The target is an orphan protein from Gammaproteobacteria, possibly a single domain of it.

Target sequence: MELYKQEFGQNFDLGFDFKDHPYLIDKSWHNDQCPSFYFKVGEQYYVLWVDYADVEQREEDTPRYVIVEAINEGTSELPEVYAGGGKIVFECEGYTDLKLFLACSQQSHVTH

Starting binder: PINLEELNLLMAWITEEGLYFFYEDKNGELVVFYAEFGQPPVLVEIEDAEERERLYEEGKEARR

Predicted complex (target, then binder):
């Protein structure tokens, strides 16, 4: 069973299929507000926070998906990724927007 | 081709038609890309320096 479901409940709805984004690494913890995942763009780490679909269940007045700068205080082999105090670089309510952001962020090169 | 791994992502800004990405190169210069919804995820560079700065300021205001 996926870590975010272990930490937040078997029926937690990300709003997307986690398997479509294998570069997202689950770091969810039940003492946080919602599930979280880290990923890289270049050498920089980021954390994606996935809040509840139901606005009434959210602790923050923010969109469902929030991406913040993060720091890896571990190694590349044993990451210890922390988002505390990181700047928000992107936020959105719908998966369509998140999907485009993630797809573009994972490109290595840009062509005209 | 521009190598995104050499850039630092500052922020992204969502519009009704697509997504702007604002990067910083190793010299601190602003690099801006745009990708449309409903298309394969193809980033198109905004090459005009004044337009890049205007878009970045507009994107920061829109996020407030």
């Amino acid at each position: 069973m996926e870590l975010y479901k272990q930490e937040f409940g078997q029926n937690f709805d990300l709003g997307f299929d986690f398997k479509d984004h294998p570069y997202l690494i689950d770091k969810s913890w039940h003492n946080d507000q919602c599930p979280s995942f880290y990923f890289k763009v270049g050498e920089q780490y980021y954390v994606l926070w996935v809040d509840y679909a139901d606005v009434e269940q959210r602790e923050e007045d923010t969109p469902r998906y929030v991406i913040v700068e993060a720091i890896n205080e571990g190694t590349s082999e044993l990451p210890e990724v922390y988002a505390g105090g990181g700047k928000i670089v992107f936020e959105c309510e719908g998966y369509t927007d998140l999907k485009l952001f993630l797809a573009c962020s994972q490109q290595s090169h840009v062509t005209h | 081709p521009i190598n995104l791994e050499e850039l630092n992502l500052l922020m992204a800004w969502i519009t009704e038609e697509g997504l702007y990405f604002f990067y910083e190169d190793k010299n601190g210069e602003l690099v801006v890309f745009y990708a449309e919804f409903g298309q394969p995820p193809v980033l198109v560079e905004i090459e005009d320096a004044e337009e890049r700065e205007r878009l970045y300021e507009e994107g920061k205001e829109a996020r407030r």

All structures and outcomes here come from computer modelling, and none is measured.

What happens if the binder takes L to P at position 4, A to G at position 12 and F to N at position 21?

Prediction: Computed binding goes down. Position 4 is in a loop and the others are in strands. Neither this variant nor the starting binder docks reliably, so contacts cannot explain the drop.

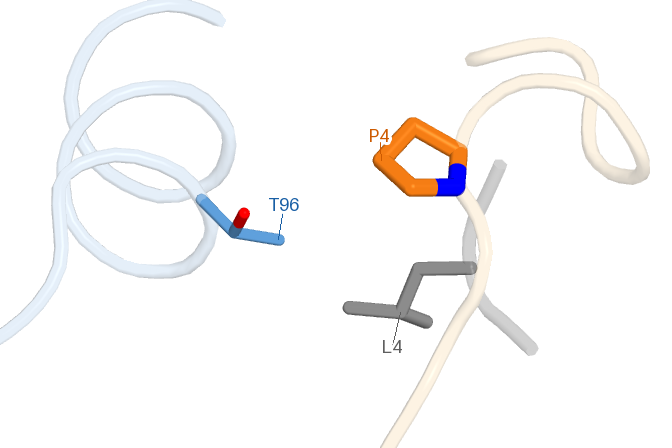
L to P at position 4 near target T96, with the old binder overlaid on the new pose; old side chains are gray, new ones orange and target residues blue. Each close-up shows one of several predicted models, with close polar atoms joined by dashes; the discussion ignores those that don't recur across predictions.

How about Y to F at position 23, in the second strand, with E to H at position 45, in a loop?

Prediction: The variant ranks worse. It gives up a hydroxyl and a negative charge, but the model finds no dependable placement to show whether either matters.

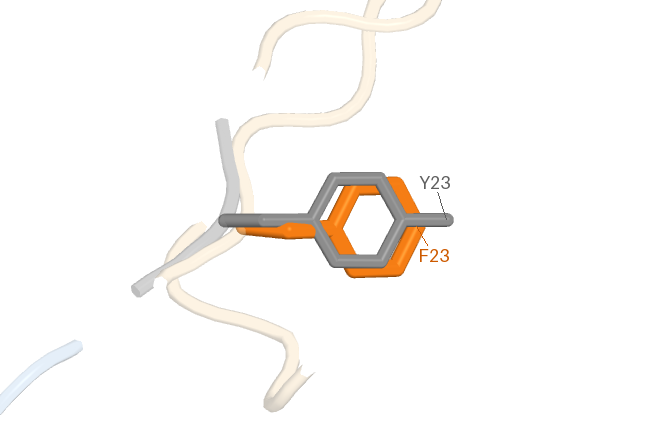
Y to F at position 23, with the old binder overlaid on the new pose and no target residue near enough to draw.

What follows from I to V at position 2 and F to Y at position 21?

Prediction: Predicted affinity falls. A loop side chain shortens and a strand ring gains a hydroxyl, but the binding mode remains too uncertain to suggest a cause.

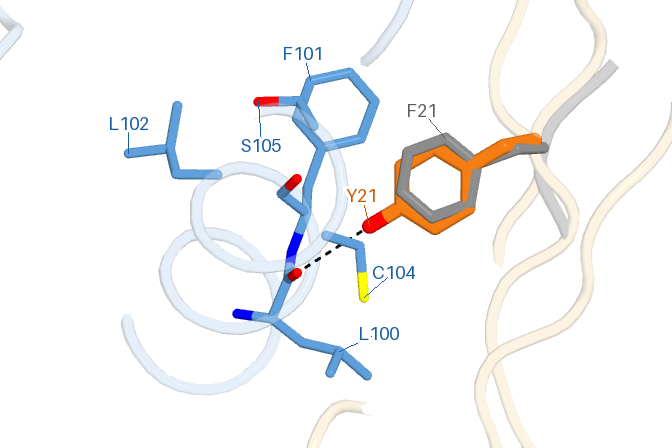
F to Y at position 21, with target L100, F101, L102, C104 and S105.

What do I to E at position 14, A to H at position 35 and V to I at position 42 do together?

Prediction: Predicted binding is weaker. Two strand positions turn polar and a loop residue grows, again with no trustworthy contacts to read.

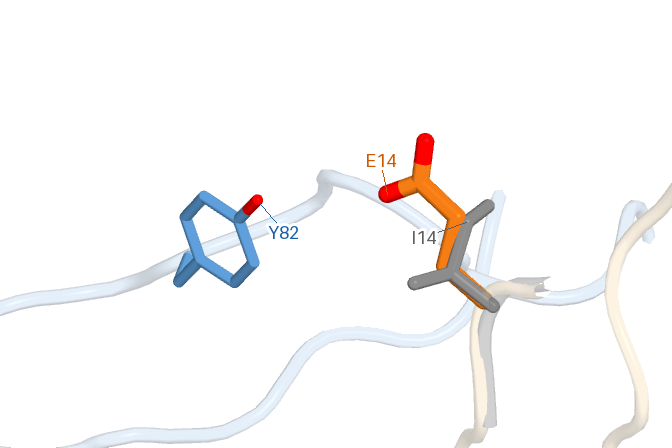
I to E at position 14 near target Y82, with the old binder overlaid on the new pose.

What if A to I at position 12 comes with P to Q at position 41?

Prediction: Predicted affinity decreases. The first strand gains bulk and a loop loses a rigid proline. The docking is still unresolved, and the starting binder remains the parent sequence.

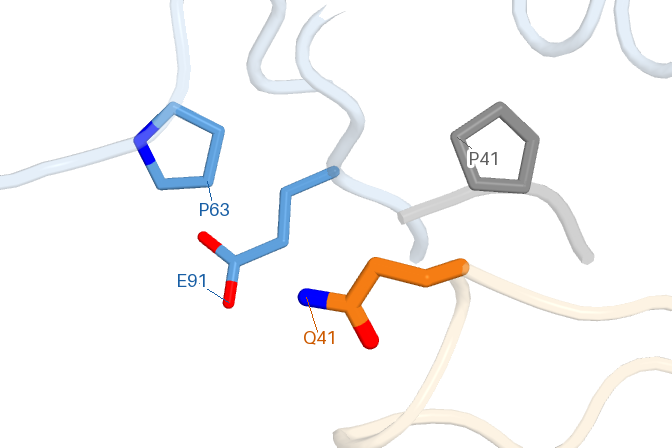
P to Q at position 41 near target P63 and E91, with the old binder overlaid on the new pose.

Does E to Q at position 45 matter by itself?

Prediction: Computed binding is about the same. Removing this loop charge leaves the placement uncertain, and the replacement is not kept.

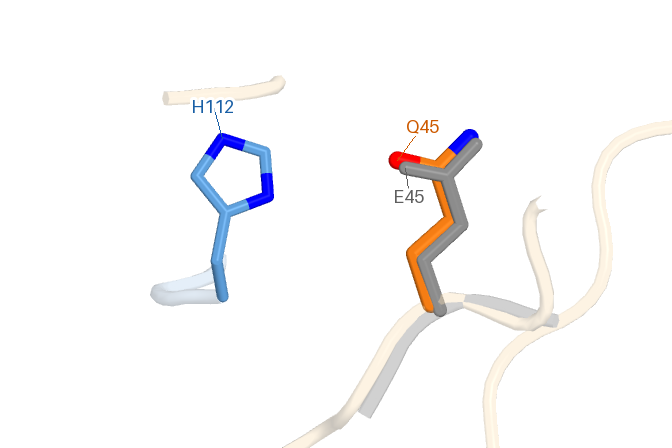
E to Q at position 45, with target H112.

What comes of P to D at position 1 and M to F at position 11?

Prediction: Predicted affinity rises sharply, and a definite complex appears. Binder D1, at the tip of the opening loop, rests against target T111, while F11 in the first strand lies against target V89. An aromatic ring plausibly suits both the strand and that nonpolar neighbour, but neither replacement is tested alone. Both enter the parent sequence.

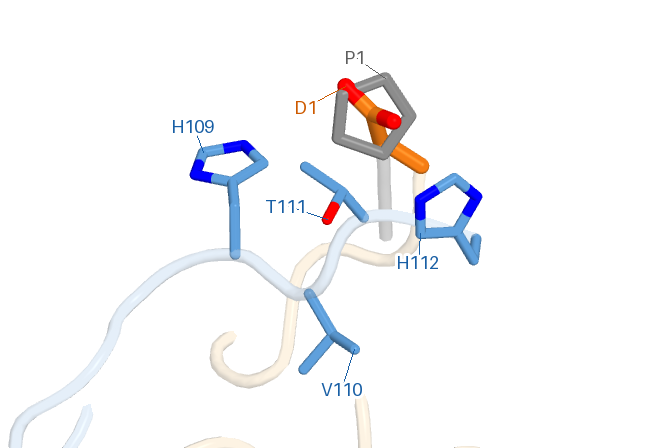
P to D at position 1, with target H109, V110, T111 and H112.

What is the effect of L to A at position 10?

Prediction: The variant ranks far worse and no longer docks reliably. Binder L10 only grazes target K87 and V89, too little to explain such a loss. Leucine may instead support the first strand, since alanine favors strands less and buries less surface.

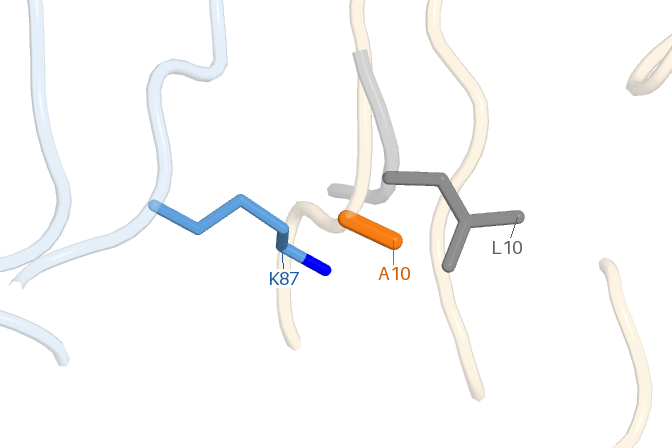
L to A at position 10, with target K87.

And L to I at position 19, in the second strand?

Prediction: Predicted affinity hardly moves. Both side chains nestle against target F90, L100 and F101, a hydrophobic patch that seems to accept either isomer. The parent sequence keeps leucine.

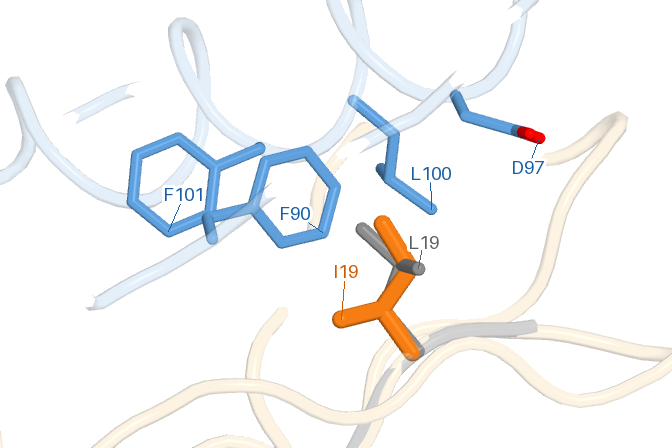
L to I at position 19, with target F90, D97, L100 and F101.

What does E to Q at position 5 change?

Prediction: The variant ranks about the same and is set aside. Binder E5, in the opening loop, touches target G42 and S108, whereas glutamine touches only G42. Neither the charge nor the S108 contact appears essential.

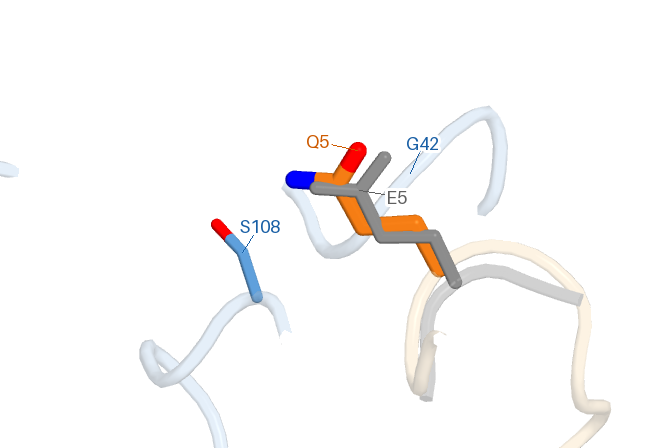
E to Q at position 5, with target G42 and S108.

What about L to A at position 4, L to F at position 19 and A to V at position 35?

Prediction: Computed binding goes down steeply, and the complex loses its definition. In the parent sequence, binder L4 leans on target Q107 and V110 and forms a backbone hydrogen bond with S108. Binder L19 sits on the hydrophobic patch, and A35, in the third strand, meets target L100. Trimming the first may leave a gap, and enlarging the others may crowd the patch, but the effects cannot be separated.

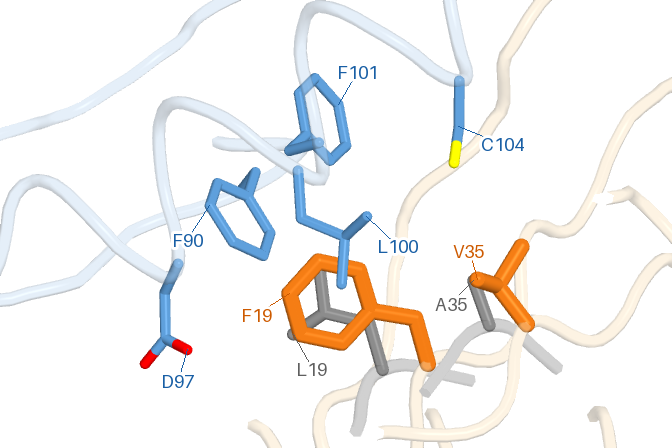
L to F at position 19 and A to V at position 35, with target F90, D97, L100, F101 and C104.

How does the binder respond to A to F at position 12?

Prediction: Predicted binding is weaker. Binder A12 makes a backbone hydrogen bond with target V89 and tucks against F90 and F101. Phenylalanine reaches target Y46, V89 and F101 but gives up that bond and the F90 contact. Nearby, binder L9 trades target V89 and F101 for V41. The ring probably needs more room than close strand pairing allows.

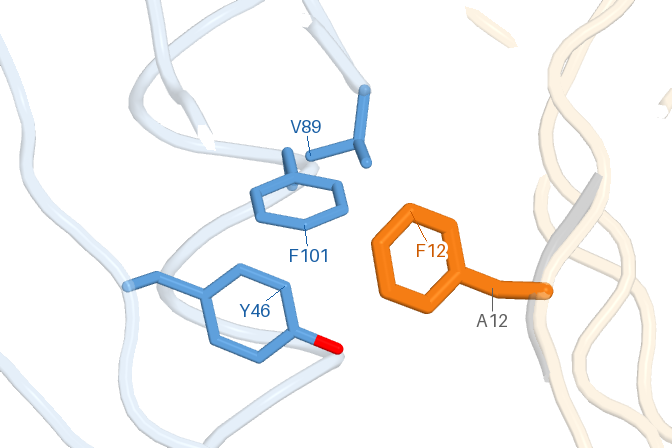
A to F at position 12 with target Y46, V89 and F101, the old binder overlaid on the new pose.

What happens with I to E at position 2?

Prediction: Predicted affinity falls. The backbone of binder I2 hydrogen bonds to target V110, while glutamate merely brushes H109. Binder I14 also loses touch with target C92. Isoleucine favors an extended backbone, which may help align this loop with the target's tail.

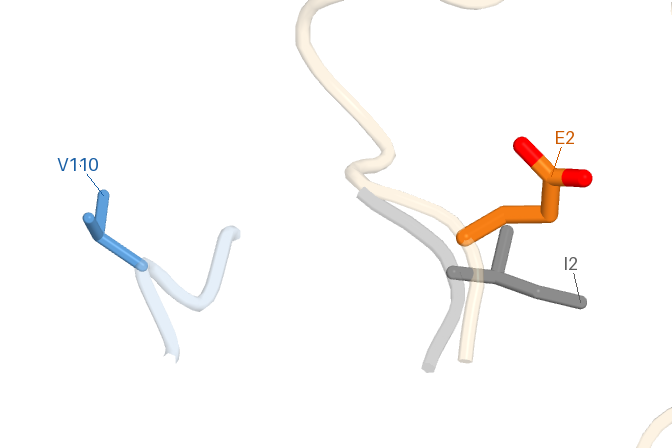
I to E at position 2, with target V110.

How does F to R at position 33, in the third strand, fare?

Prediction: Computed binding goes down. Arginine still meets target V110, as phenylalanine does, but the surroundings shift. Binder I2 loses its bond to V110, N3 leaves target H109, and L4 leaves target Q107. Binder L43 gains a backbone bond to target T111, while binder E5 approaches the like charge of target E43. A nonpolar ring seems to seat the target's tail better than a flexible, charged chain.

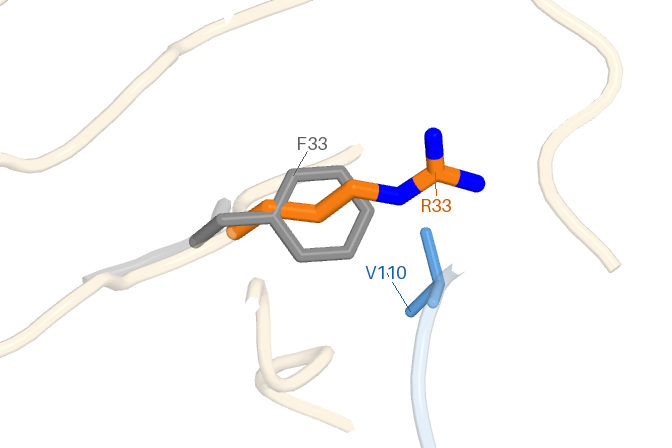
F to R at position 33, with target V110.

What results from A to E at position 12, L to I at position 19 and F to L at position 33?

Prediction: Predicted affinity decreases greatly, and no reliable docking survives. Isoleucine 19 is neutral alone, so suspicion falls on the others. Glutamate could force a charge against target F90 and F101, and leucine may cover target V110 less well than the ring does.

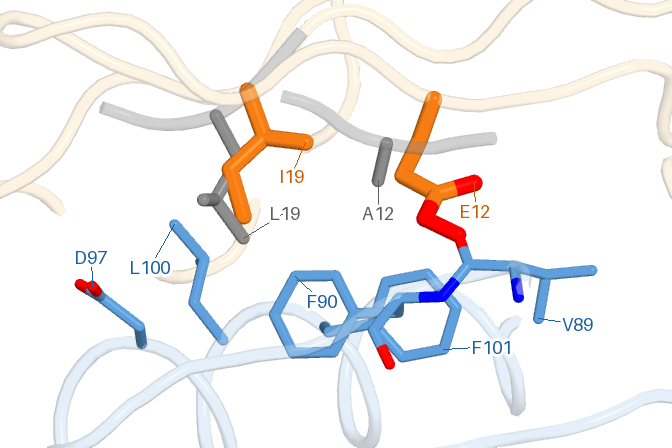
L to I at position 19 and A to E at position 12, with target V89, F90, D97, L100 and F101.

What if L to I at position 19 accompanies V to I at position 31 and F to P at position 37?

Prediction: Predicted binding is stronger, and all three replacements join the parent sequence. Binder I19 keeps the same patch contacts, and position 31, in the third strand, makes no lasting contact either way. Binder F37 touches target T96, D97 and L100, while proline keeps only L100. Binder P41 now settles against target L100 and C104, and A35 leaves L100. Proline may reshape this loop to suit the target helix, though no variant isolates it.

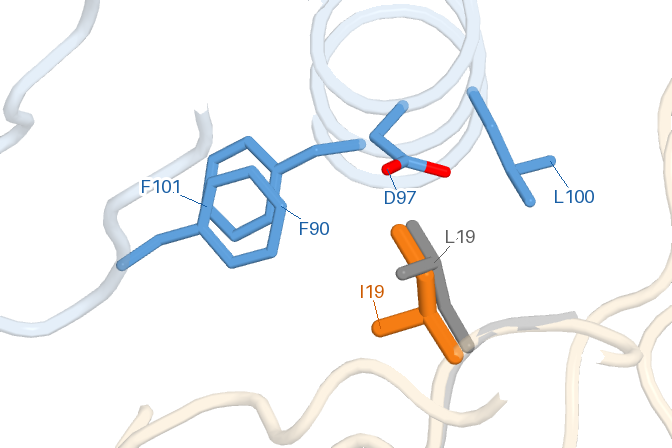
L to I at position 19, with target F90, D97, L100 and F101.

What does I to S at position 14, in the first strand, do?

Prediction: Predicted affinity increases greatly, and the replacement is kept. Binder I14 presses against target F90, C92 and D97. Serine retains F90 and hydrogen bonds to D97, so a small hydroxyl probably suits this carboxylate better than a hydrocarbon does. The earlier glutamate here, tested only in combination, could not readily donate that bond. Binder L10 also gains a backbone hydrogen bond to target K87, L4 now rests on target S108, and I19 reaches D97.

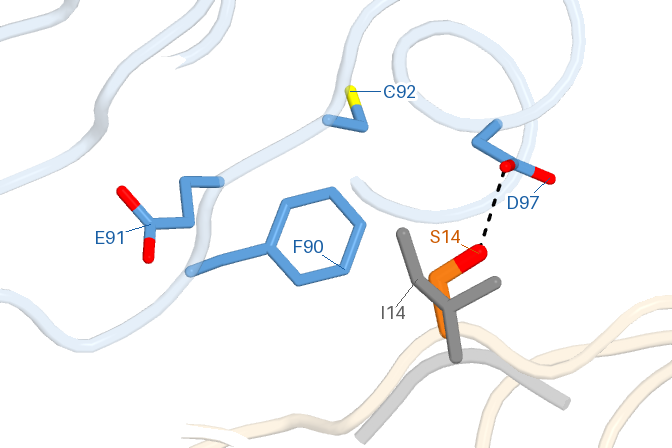
I to S at position 14, with target F90, E91, C92 and D97.

This variant is the best overall, ranking far better than the start with a confidently modelled interface. It carries D1, F11, S14, I19, I31 and P37.

Final binder: DINLEELNLLFAWSTEEGIYFFYEDKNGELIVFYAEPGQPPVLVEIEDAEERERLYEEGKEARR

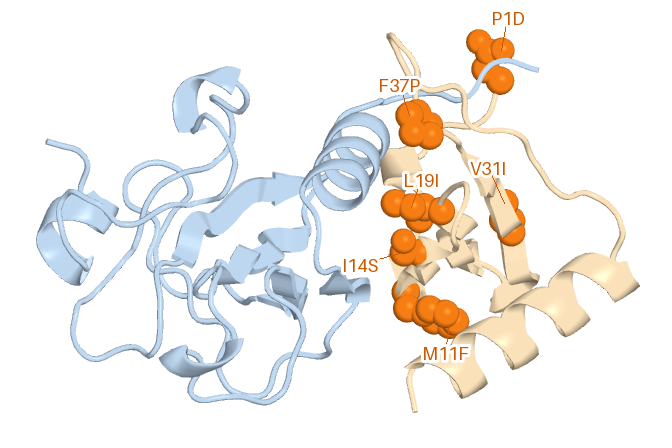
The final complex, with the target pale blue, the binder pale orange and side chains that differ from the start as orange spheres.

What, then, does this target want? The predictions favor a binder strand running alongside target K87 to F90, with leucine at 10, a small alanine at 12 to permit backbone pairing, and serine at 14 to bond with target D97. Phenylalanine at 11 and proline at 37 belong to favored combinations, though their individual worth is unknown.

The target's hydrophobic face, made of F90, L100, F101 and C104, is covered in the model by nonpolar binder residues L9, I19, F21, P37, P41 and L43. Its tail, from Q107 to H112, is held by backbone bonds from binder I2, L4 and P41, by F33 against V110, and by a hydrogen bond from E45 to H112. The predictions argue against bulk at position 12, shortening leucine 10, and placing glutamate at 2 or arginine at 33.